# A Helical Minibinder Against an HTH ArsR-Type Domain

The surface covered here was a mostly helical face of the target, an HTH arsR-type domain-containing protein. It offered greasy patches, several positive charges and one histidine near the middle. Proteins with this fold are typically DNA-binding transcriptional regulators. Every structure and every outcome below was computed; none was measured in an assay.

Target sequence, possibly one domain of the full protein: MNAMDVALICKALGDANRLEIVQMLSDGEKCGCKLLERFEITQPTLSHHMKILVGCGLVNDRKEGKWHHYSLNCETLMNYKHFIESLTCLGCGDGDCCK

Starting binder, a minibinder of 79 residues: SSAEVEALRRQFEEAAERFQAARDRLRRGEGGDRDEVKRLFMELIDILDDLLDAIEAAGGEYEDIKEEALDRFDDLMDD

Computed backbone of the complex, before any changes:
Amino acid sequence: MNAMDVALICKALGDANRLEIVQMLSDGEKCGCKLLERFEITQPTLSHHMKILVGCGLVNDRKEGKWHHYSLNCETLMNYKHFIESLTCLGCGDGDCCK
Amino acid sequence: SSAEVEALRRQFEEAAERFQAARDRLRRGEGGDRDEVKRLFMELIDILDDLLDAIEAAGGEYEDIKEEALDRFDDLMDD
Repeated sequence: MNAMDVALICKALGDANRLEIVQMLSDGEKCGCKLLERFEITQPTLSHHMKILVGCGLVNDRKEGKWHHYSLNCETLMNYKHFIESLTCLGCGDGDCCK
Repeated sequence: SSAEVEALRRQFEEAAERFQAARDRLRRGEGGDRDEVKRLFMELIDILDDLLDAIEAAGGEYEDIKEEALDRFDDLMDD
């Protein structure tokens, strides 16, 4: 996962509703109807957010007839977290800046 | 303002066309660039968010432009 991939994910997460959606999906797959119950937004507005999250690779969309079931893409999430964890403060390695 | 909404509408249409063209090149294998497609998608998201914000700030007079933009975006994502 390179910096461009990470930048797209950061862009997708740069919205409070999309952050909360990701949090809700962290404990399992949920239907679009369940997500709508949590937010006071219209279905077209939710669809917009979900298409961004799917488009950046963080969310999988499993279609079952007219129903959409959303889940986190664990590989994408793990790779994103690994990239972020690789960001360090090198000053801490040489001295007292991180005490 | 109506001038801001119309400017953003034009920017959104241009960004959508650029994104679609880049994605089509990638799908055809004609020297497509994955990073270019991602950059254009990020621009598209920014412009769409700005357009929707401008429409909301202008009140209810631009609902047809909002519906058009969301339909265009849906078509792109479903393609």

On the target, the surface comprised two main stretches. The first ran through Met4, Asp5, Ala7, Leu8 and Lys11. The second ran from Pro44 through Ser47, His48, Lys51 and Ile52 to Gly55. The binder met them with its second and third helices. In helix 2, binder Lys38 formed a salt bridge with target Asp5, binder Asp46 did so with target Lys11, and binder Phe41, Met42 and Ile45 supplied nonpolar contacts. In helix 3, binder Leu70 and Phe73 sat over target His48 and Ile52, while binder Asp74, Met77 and Asp78 lay near target Lys51.

Mutations were tried one after another, each on the best design so far, called the baseline.

## Trial 1: p.Leu70Ala

Where p.Leu70Ala was made, this binder's predicted affinity slipped, and the baseline stayed as it was. Leu70, in binder helix 3, had rested against target His48. With alanine there, the prediction gave no trustworthy placement, so no new contacts can be described. The likely reason is size: alanine has much less nonpolar surface to offer the histidine.

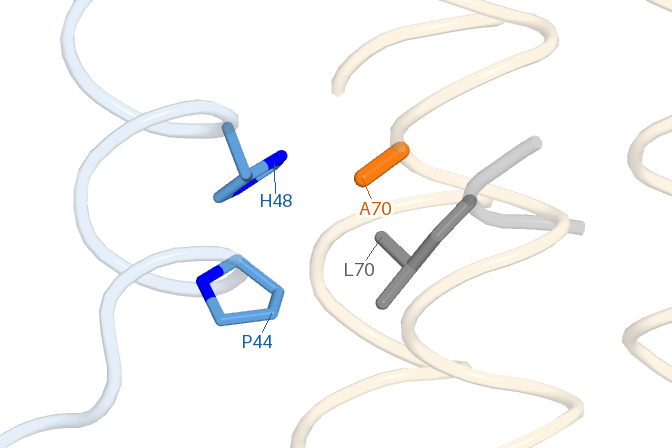
Close-up of p.Leu70Ala, with the old side chain in gray, the new one in orange and target Pro44 and His48 in blue. Each close-up shows one of several predicted models, with close polar atoms joined by dashes; the text follows the consensus of the predictions, so the two can differ.

## Trial 2: p.Asp78Asn

The short version for p.Asp78Asn: likely no change in binding, so the baseline was kept. Asp78, near the end of binder helix 3, had made a salt bridge with target Lys51. Neutral asparagine only grazed that lysine. Elsewhere, binder Lys38 lost its contact with target Leu8, and binder Asp49 came close to target Asp15, a pairing of like charges. The inference is that this salt bridge added little, perhaps because it lay at the edge of the interface.

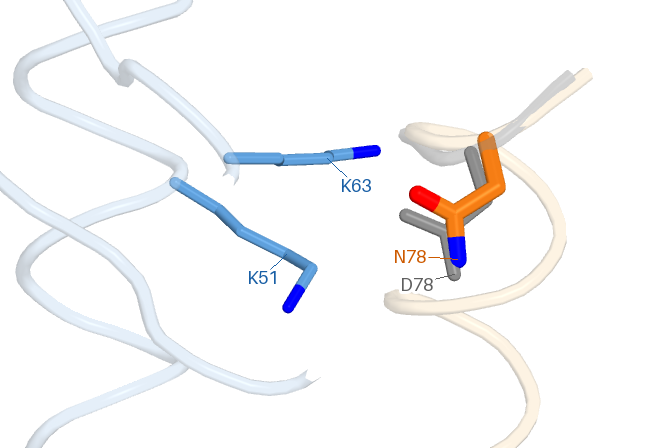
Close-up of p.Asp78Asn, showing target Lys51 and Lys63.

## Trial 3: p.Ile45Gly

Substitution p.Ile45Gly, standing against the baseline: predicted to match it. The baseline was retained. Ile45, in binder helix 2, had packed against target Ile52. Glycine, with no side chain, made only faint contact with target His48 and Ile52. Binder Phe73 gained contact with His48, which may have offset part of the loss, while binder Asp35 let go of target Met4 and binder Asp49 neared target Asp15.

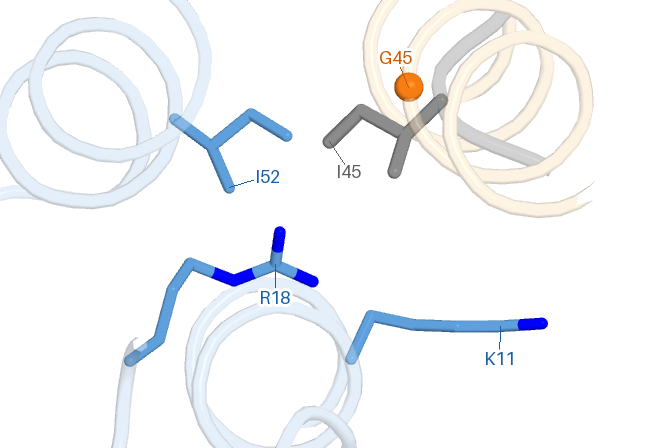
Close-up of p.Ile45Gly, showing target Lys11, Arg18 and Ile52.

## Trial 4: p.Arg39Thr

According to the prediction, p.Arg39Thr made the binder no better or worse at holding the target, and the baseline stood. Arg39 of binder helix 2 had lain against target Met4; the shorter threonine hardly reached it. Binder Lys38 also lost target Leu8, and binder Asp49 again drew near target Asp15. Arginine's contact with Met4 involved no charge pairing, which may be why losing most of it cost so little.

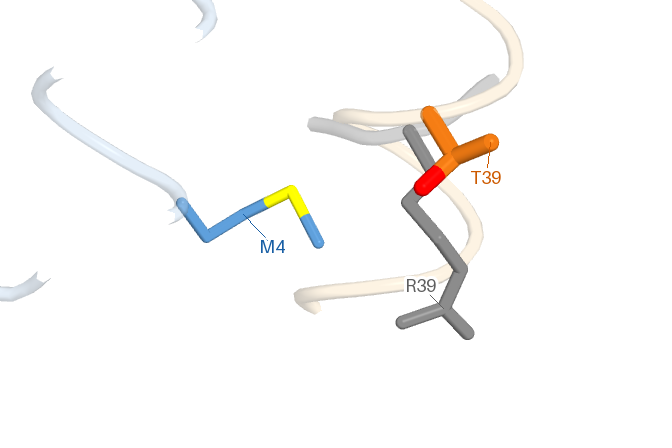
Close-up of p.Arg39Thr, showing target Met4.

## Trial 5: p.Phe73Trp

The complex between the target and the p.Phe73Trp variant was predicted to bind as tightly as the baseline, which did not change. Phe73, in binder helix 3, had packed on target Ile52. The larger tryptophan touched target His48 and Lys51 as well. Against that, binder Lys38 lost target Leu8 and binder Asp49 approached target Asp15. The wider aromatic surface was evidently accommodated, but the extra contacts brought no predicted benefit.

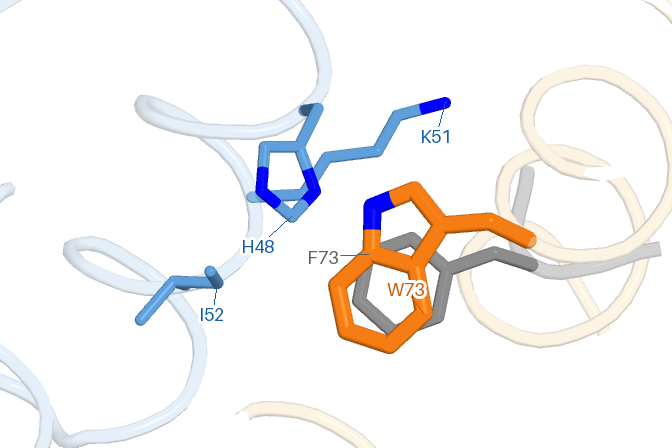
Close-up of p.Phe73Trp, showing target His48, Lys51 and Ile52.

## Trial 6: p.Asp35Asn

In terms of predicted binding, p.Asp35Asn was neither a gain nor a loss relative to the baseline, and it was not carried forward. Asp35, early in binder helix 2, had touched target Met4, and asparagine did the same. The two side chains are nearly the same size, and methionine is uncharged, so removing the negative charge probably mattered little here. Binder Phe73 gained target His48, while binder Lys38 lost target Leu8 and binder Asp49 moved near target Asp15.

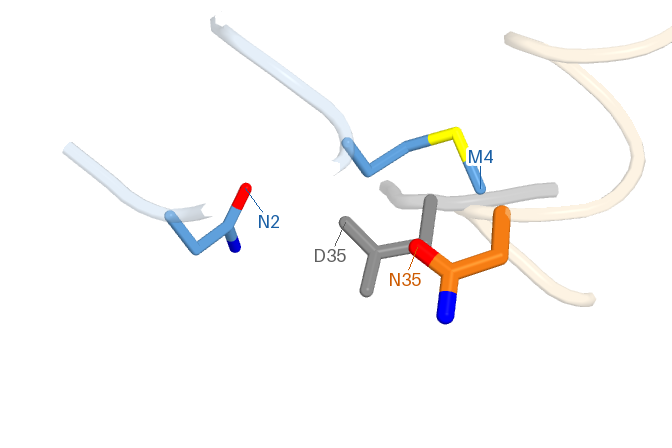
Close-up of p.Asp35Asn, showing target Asn2 and Met4.

## Trial 7: p.Ile45Arg

Where p.Ile45Arg was made, this binder's affinity was predicted to fall a long way. The baseline remained. Ile45 had packed on target Ile52, but the arginine variant had no dependable predicted pose, so its contacts are unknown. Glycine had been tolerated at this position, so losing the isoleucine contact is unlikely to be the whole story. More probably, a long, charged side chain was unwelcome beside nonpolar Ile52.

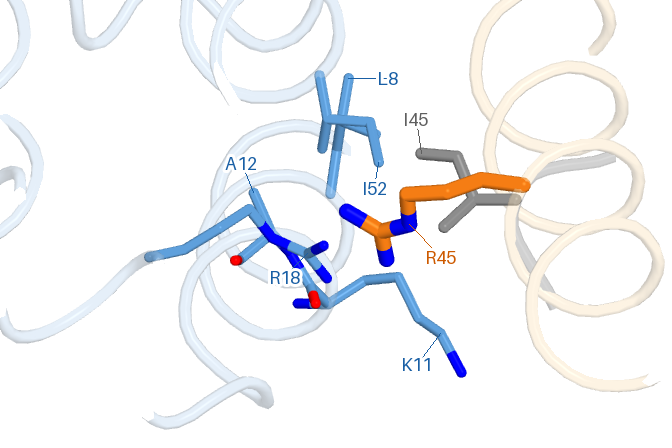
Close-up of p.Ile45Arg, laid onto the earlier design's pose, showing target Leu8, Lys11, Ala12, Arg18 and Ile52.

## Trial 8: p.Phe41Met

The short version for p.Phe41Met: likely no change in binding, and the baseline was left alone. Phe41, in binder helix 2, had packed on target Leu8 and Gly55. Methionine kept Leu8 and gave up Gly55. Binder Phe73 picked up target His48 and binder Asp78 packed on target Lys51, while binder Asp49 lost its hydrogen bond to His48. Methionine is also nonpolar, so the retained contact with Leu8 may have been enough.

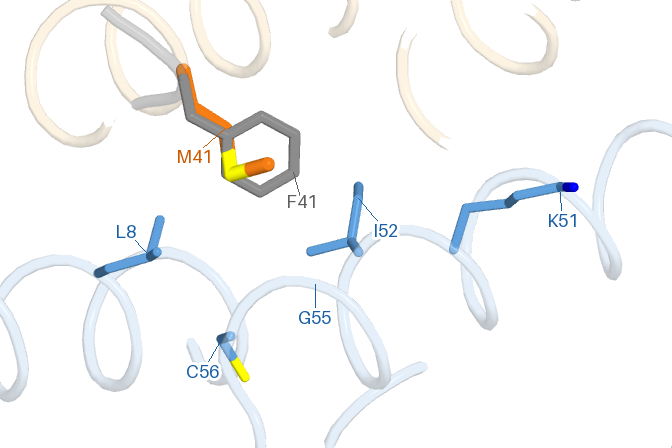
Close-up of p.Phe41Met, showing target Leu8, Lys51, Ile52, Gly55 and Cys56.

## Trial 9: p.Phe73Val

Substitution p.Phe73Val, standing against the baseline: predicted to underperform it. The phenylalanine was therefore kept. It had packed on target Ile52; with valine, no pose could be relied on, and the new contacts remain unknown. Tryptophan had been accepted here, which suggests that the position favored a broad aromatic surface. Valine is both smaller and non-aromatic.

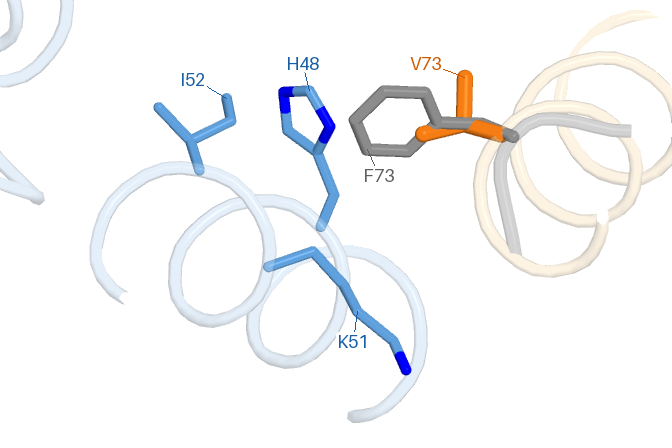
Close-up of p.Phe73Val, showing target His48, Lys51 and Ile52.

## Trial 10: p.Phe41Leu

According to the prediction, p.Phe41Leu made the binder no better or worse at holding the target, and the baseline carried on. Like methionine before it, leucine held target Leu8 and lost Gly55. Binder Lys38 also lost Leu8, binder Arg39 lost target Met4, and binder Asp49 came near target Asp15. The shared feature of the three residues tried here is a sizeable nonpolar side chain, which is probably what the position required.

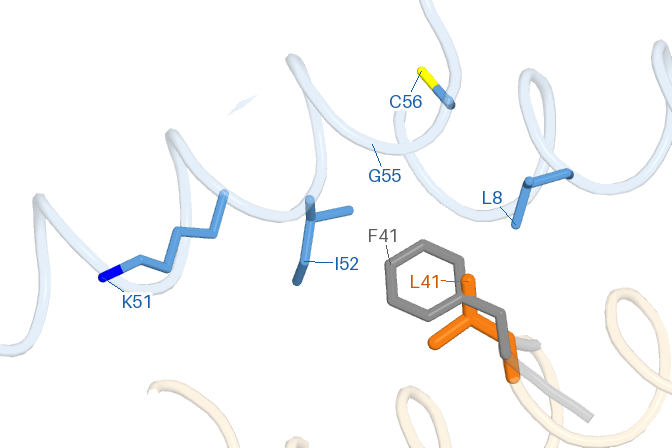
Close-up of p.Phe41Leu, showing target Leu8, Lys51, Ile52, Gly55 and Cys56.

## Trial 11: p.Asp74Asn

The complex between the target and the p.Asp74Asn variant was predicted to bind far more tightly than the baseline, and the variant became the new baseline. Asp74, in binder helix 3, had only packed on target Lys51. Asparagine's side chain hydrogen-bonded to the backbone of target Pro44 and His48, and packed on Ser47, His48 and Lys51. Binder Phe73 also gained His48, although binder Asp49 lost its hydrogen bond there and binder Lys38 lost target Leu8. The new hydrogen bonds, made by a neutral polar group, are the likeliest source of the gain.

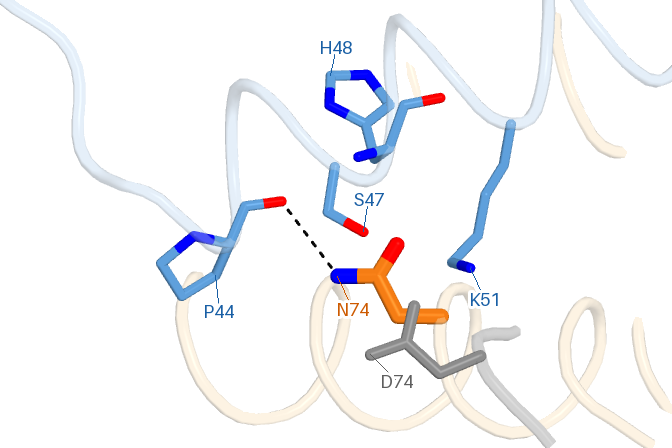
Close-up of p.Asp74Asn, showing target Pro44, Ser47, His48 and Lys51.

## Trial 12: p.Asp46Tyr

In terms of predicted binding, p.Asp46Tyr was a large step backward from the baseline, which was kept with Asn74 in place. Asp46, in binder helix 2, had both packed on target Lys11 and formed a salt bridge with it. Tyrosine kept the packing but carried no charge to pair with the lysine. Binder Asp49 formed a salt bridge with Lys11 instead, yet this apparently did not make up for the change, perhaps partly because tyrosine is much bulkier.

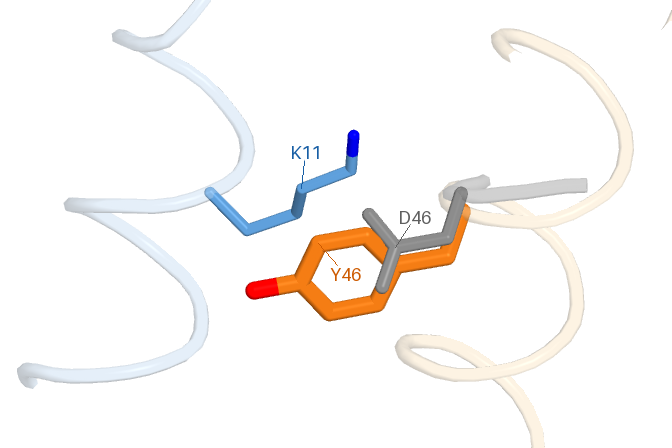
Close-up of p.Asp46Tyr, showing target Lys11.

## Trial 13: p.Phe73Tyr

Where p.Phe73Tyr was made, this binder's affinity was predicted to drop sharply, so Phe73 stayed. In the current baseline it packed on both target His48 and Ile52. No believable pose emerged for tyrosine, leaving its contacts unknown. Tyrosine is aromatic like phenylalanine but adds a polar hydroxyl, which may have fitted poorly against a largely nonpolar contact.

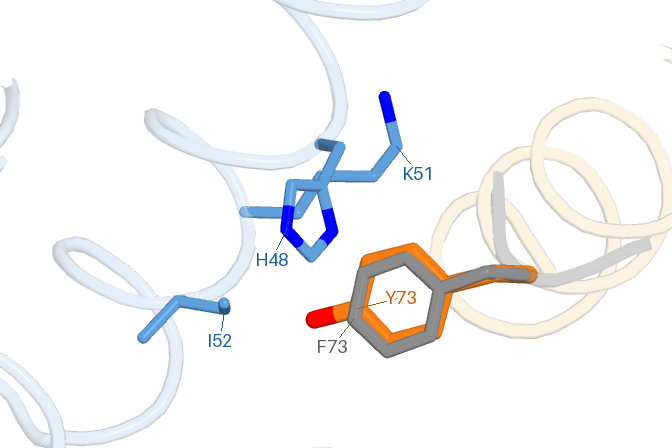
Close-up of p.Phe73Tyr, showing target His48, Lys51 and Ile52.

## Trial 14: p.Met42Ile

The short version for p.Met42Ile: likely better binding. It joined Asn74 in the new baseline. Met42, in binder helix 2, had packed on target Ala7, Leu8 and Lys11, and isoleucine touched the same three residues. Binder Lys38 regained target Leu8, while binder Asp35 came near target Asp5, a like charge. The contacts at the position itself do not explain the gain; isoleucine's stiffer, branched shape may have suited the site, but that is only a guess.

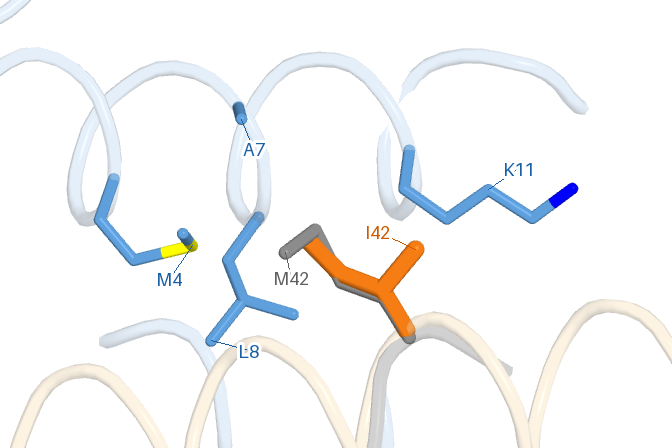
Close-up of p.Met42Ile, showing target Met4, Ala7, Leu8 and Lys11.

## Trial 15: p.Phe73Leu

Substitution p.Phe73Leu, standing against the baseline: predicted to underperform it by a wide margin. The baseline was unchanged. Leucine still packed on target His48 but lost Ile52. Its neighbor, binder Asn74, gained a hydrogen bond to target Ser47 but no longer packed on His48 or Lys51. Leucine is nonpolar but lacks an aromatic ring, so greasiness alone was probably not enough here.

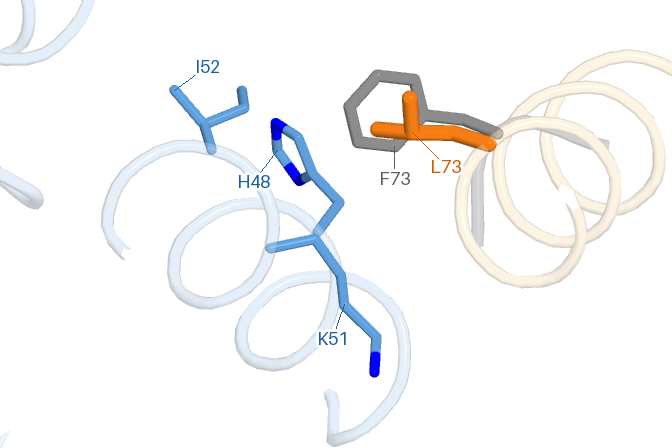
Close-up of p.Phe73Leu, showing target His48, Lys51 and Ile52.

## Trial 16: p.Glu43Asn

According to the prediction, p.Glu43Asn made the binder worse at holding the target, and glutamate was retained. Glu43 lies in binder helix 2 but had no lasting contact with the target, and neither did asparagine. The contacts therefore do not explain the loss. An effect within the binder itself is possible, though nothing here shows one.

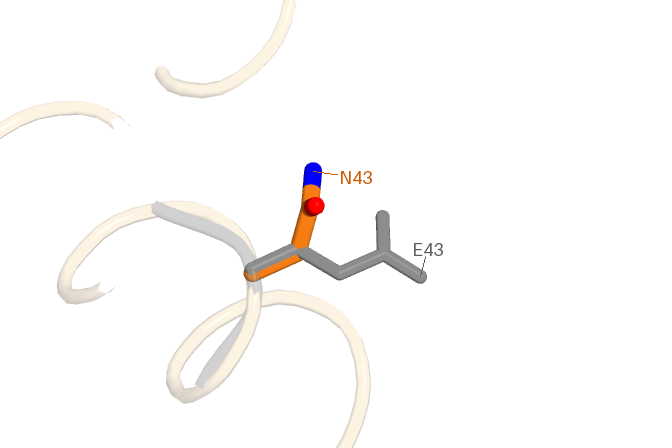
Close-up of p.Glu43Asn, where no target residue lay close enough to be shown.

## Trial 17: p.Arg28Asn

The complex between the target and the p.Arg28Asn variant was predicted to bind less tightly than the baseline, which again held. Arg28 belongs to binder helix 1, away from the interface, and neither arginine nor asparagine kept any steady contact with the target. Here too, the contacts leave the result unexplained.

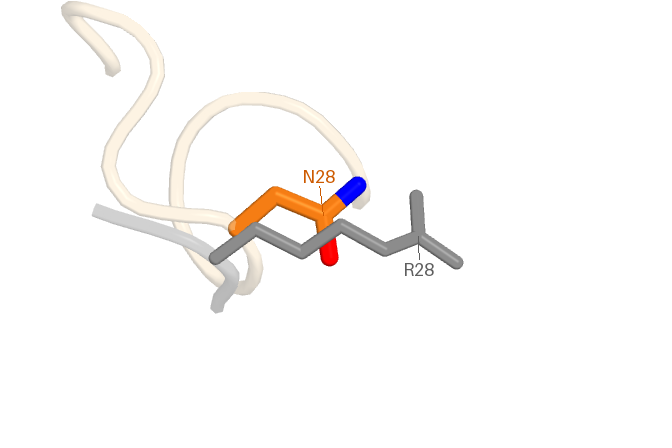
Close-up of p.Arg28Asn, where no target residue lay close enough to be shown.

## Trial 18: p.Ile42Lys

In terms of predicted binding, p.Ile42Lys was a step backward from the baseline, so Ile42 was kept. Isoleucine had packed on target Ala7, Leu8 and Lys11; lysine held Ala7 and Lys11 but lost Leu8. A likely reason is that lysine brought a positive charge up to the positively charged Lys11, in a spot where an uncharged side chain had served well.

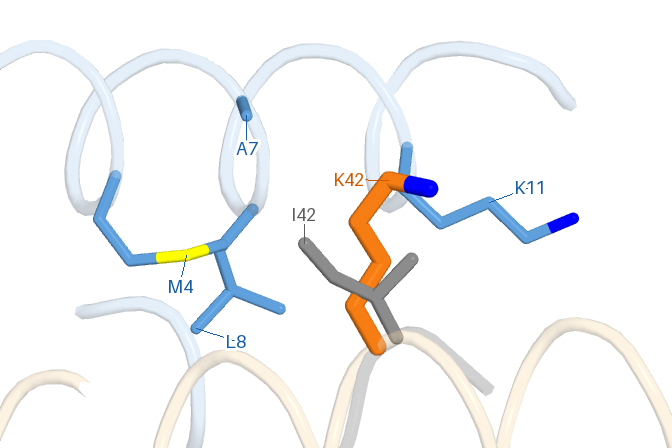
Close-up of p.Ile42Lys, showing target Met4, Ala7, Leu8 and Lys11.

## Trial 19: p.Asn74Trp

Where p.Asn74Trp was made, this binder's affinity was predicted to plunge, and Asn74 was retained. Tryptophan packed on target Pro44, Ser47 and Lys51, but the hydrogen bonds to the backbone of Pro44 and His48 were gone, as was the packing on His48. The inference is that added aromatic surface could not replace asparagine's compact, polar side chain.

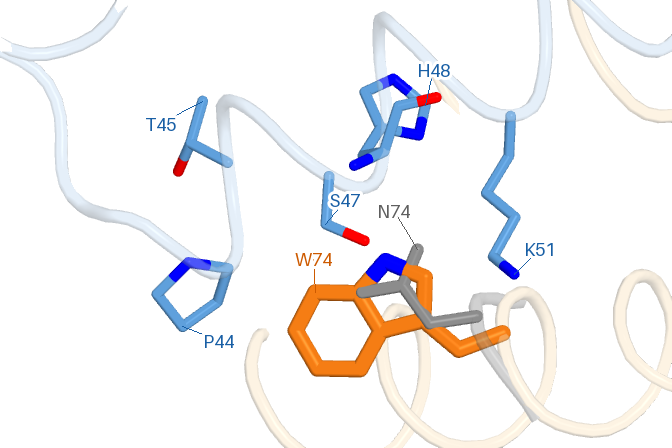
Close-up of p.Asn74Trp, showing target Pro44, Thr45, Ser47, His48 and Lys51.

## The final design

The best design carried p.Met42Ile/p.Asp74Asn and was predicted to bind far better than the starting binder. Its interface was predicted with confidence.

Final binder sequence: SSAEVEALRRQFEEAAERFQAARDRLRRGEGGDRDEVKRLFIELIDILDDLLDAIEAAGGEYEDIKEEALDRFNDLMDD

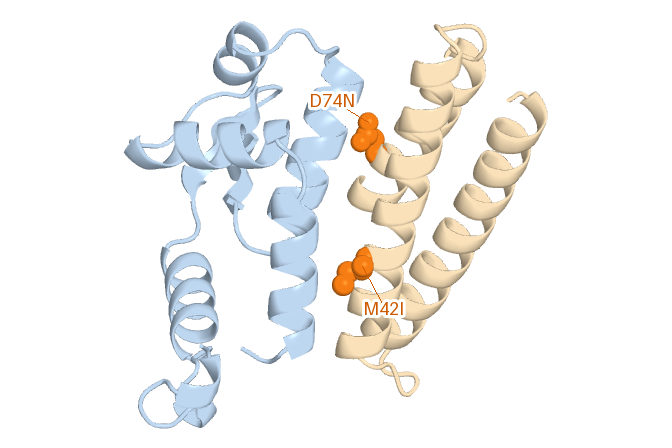
The whole final complex, with the target in pale blue, the binder in pale orange and the side chains that differ from the start as orange spheres.

## What this target wants from a binder

The predictions favored a binder whose third helix addressed the target's His48 region precisely. Position 74 mattered most among the gains: asparagine, small, neutral and able to hydrogen-bond to the backbone of Pro44 and His48, was preferred over both aspartate and tryptophan. Beside it, position 73 favored phenylalanine over His48 and Ile52. Tryptophan was equally acceptable when tested before Asn74 was present, but valine, leucine and tyrosine all fared worse. Leucine at position 70 was preferred to alanine, the only alternative tried.

On helix 2, position 42 favored an uncharged, nonpolar side chain against Ala7, Leu8 and Lys11, with isoleucine ahead of methionine and lysine behind isoleucine. Position 46 favored aspartate, whose negative charge matched Lys11. Position 41 accepted phenylalanine, methionine or leucine against Leu8. Position 45 tolerated even glycine, but not arginine.

Other contacts looked less demanding. Single mutations at positions 35, 39 and 78 changed little, so a visible contact, even a salt bridge, was not necessarily an important one. Conversely, mutations at positions 28 and 43 were predicted to weaken binding without touching the target, so residues outside the interface should not be assumed free to change.

What the predictions advise against is positive charge near Lys11 or Ile52, shrinking the nonpolar residues of helix 3, and trading a well-placed hydrogen bond for sheer bulk.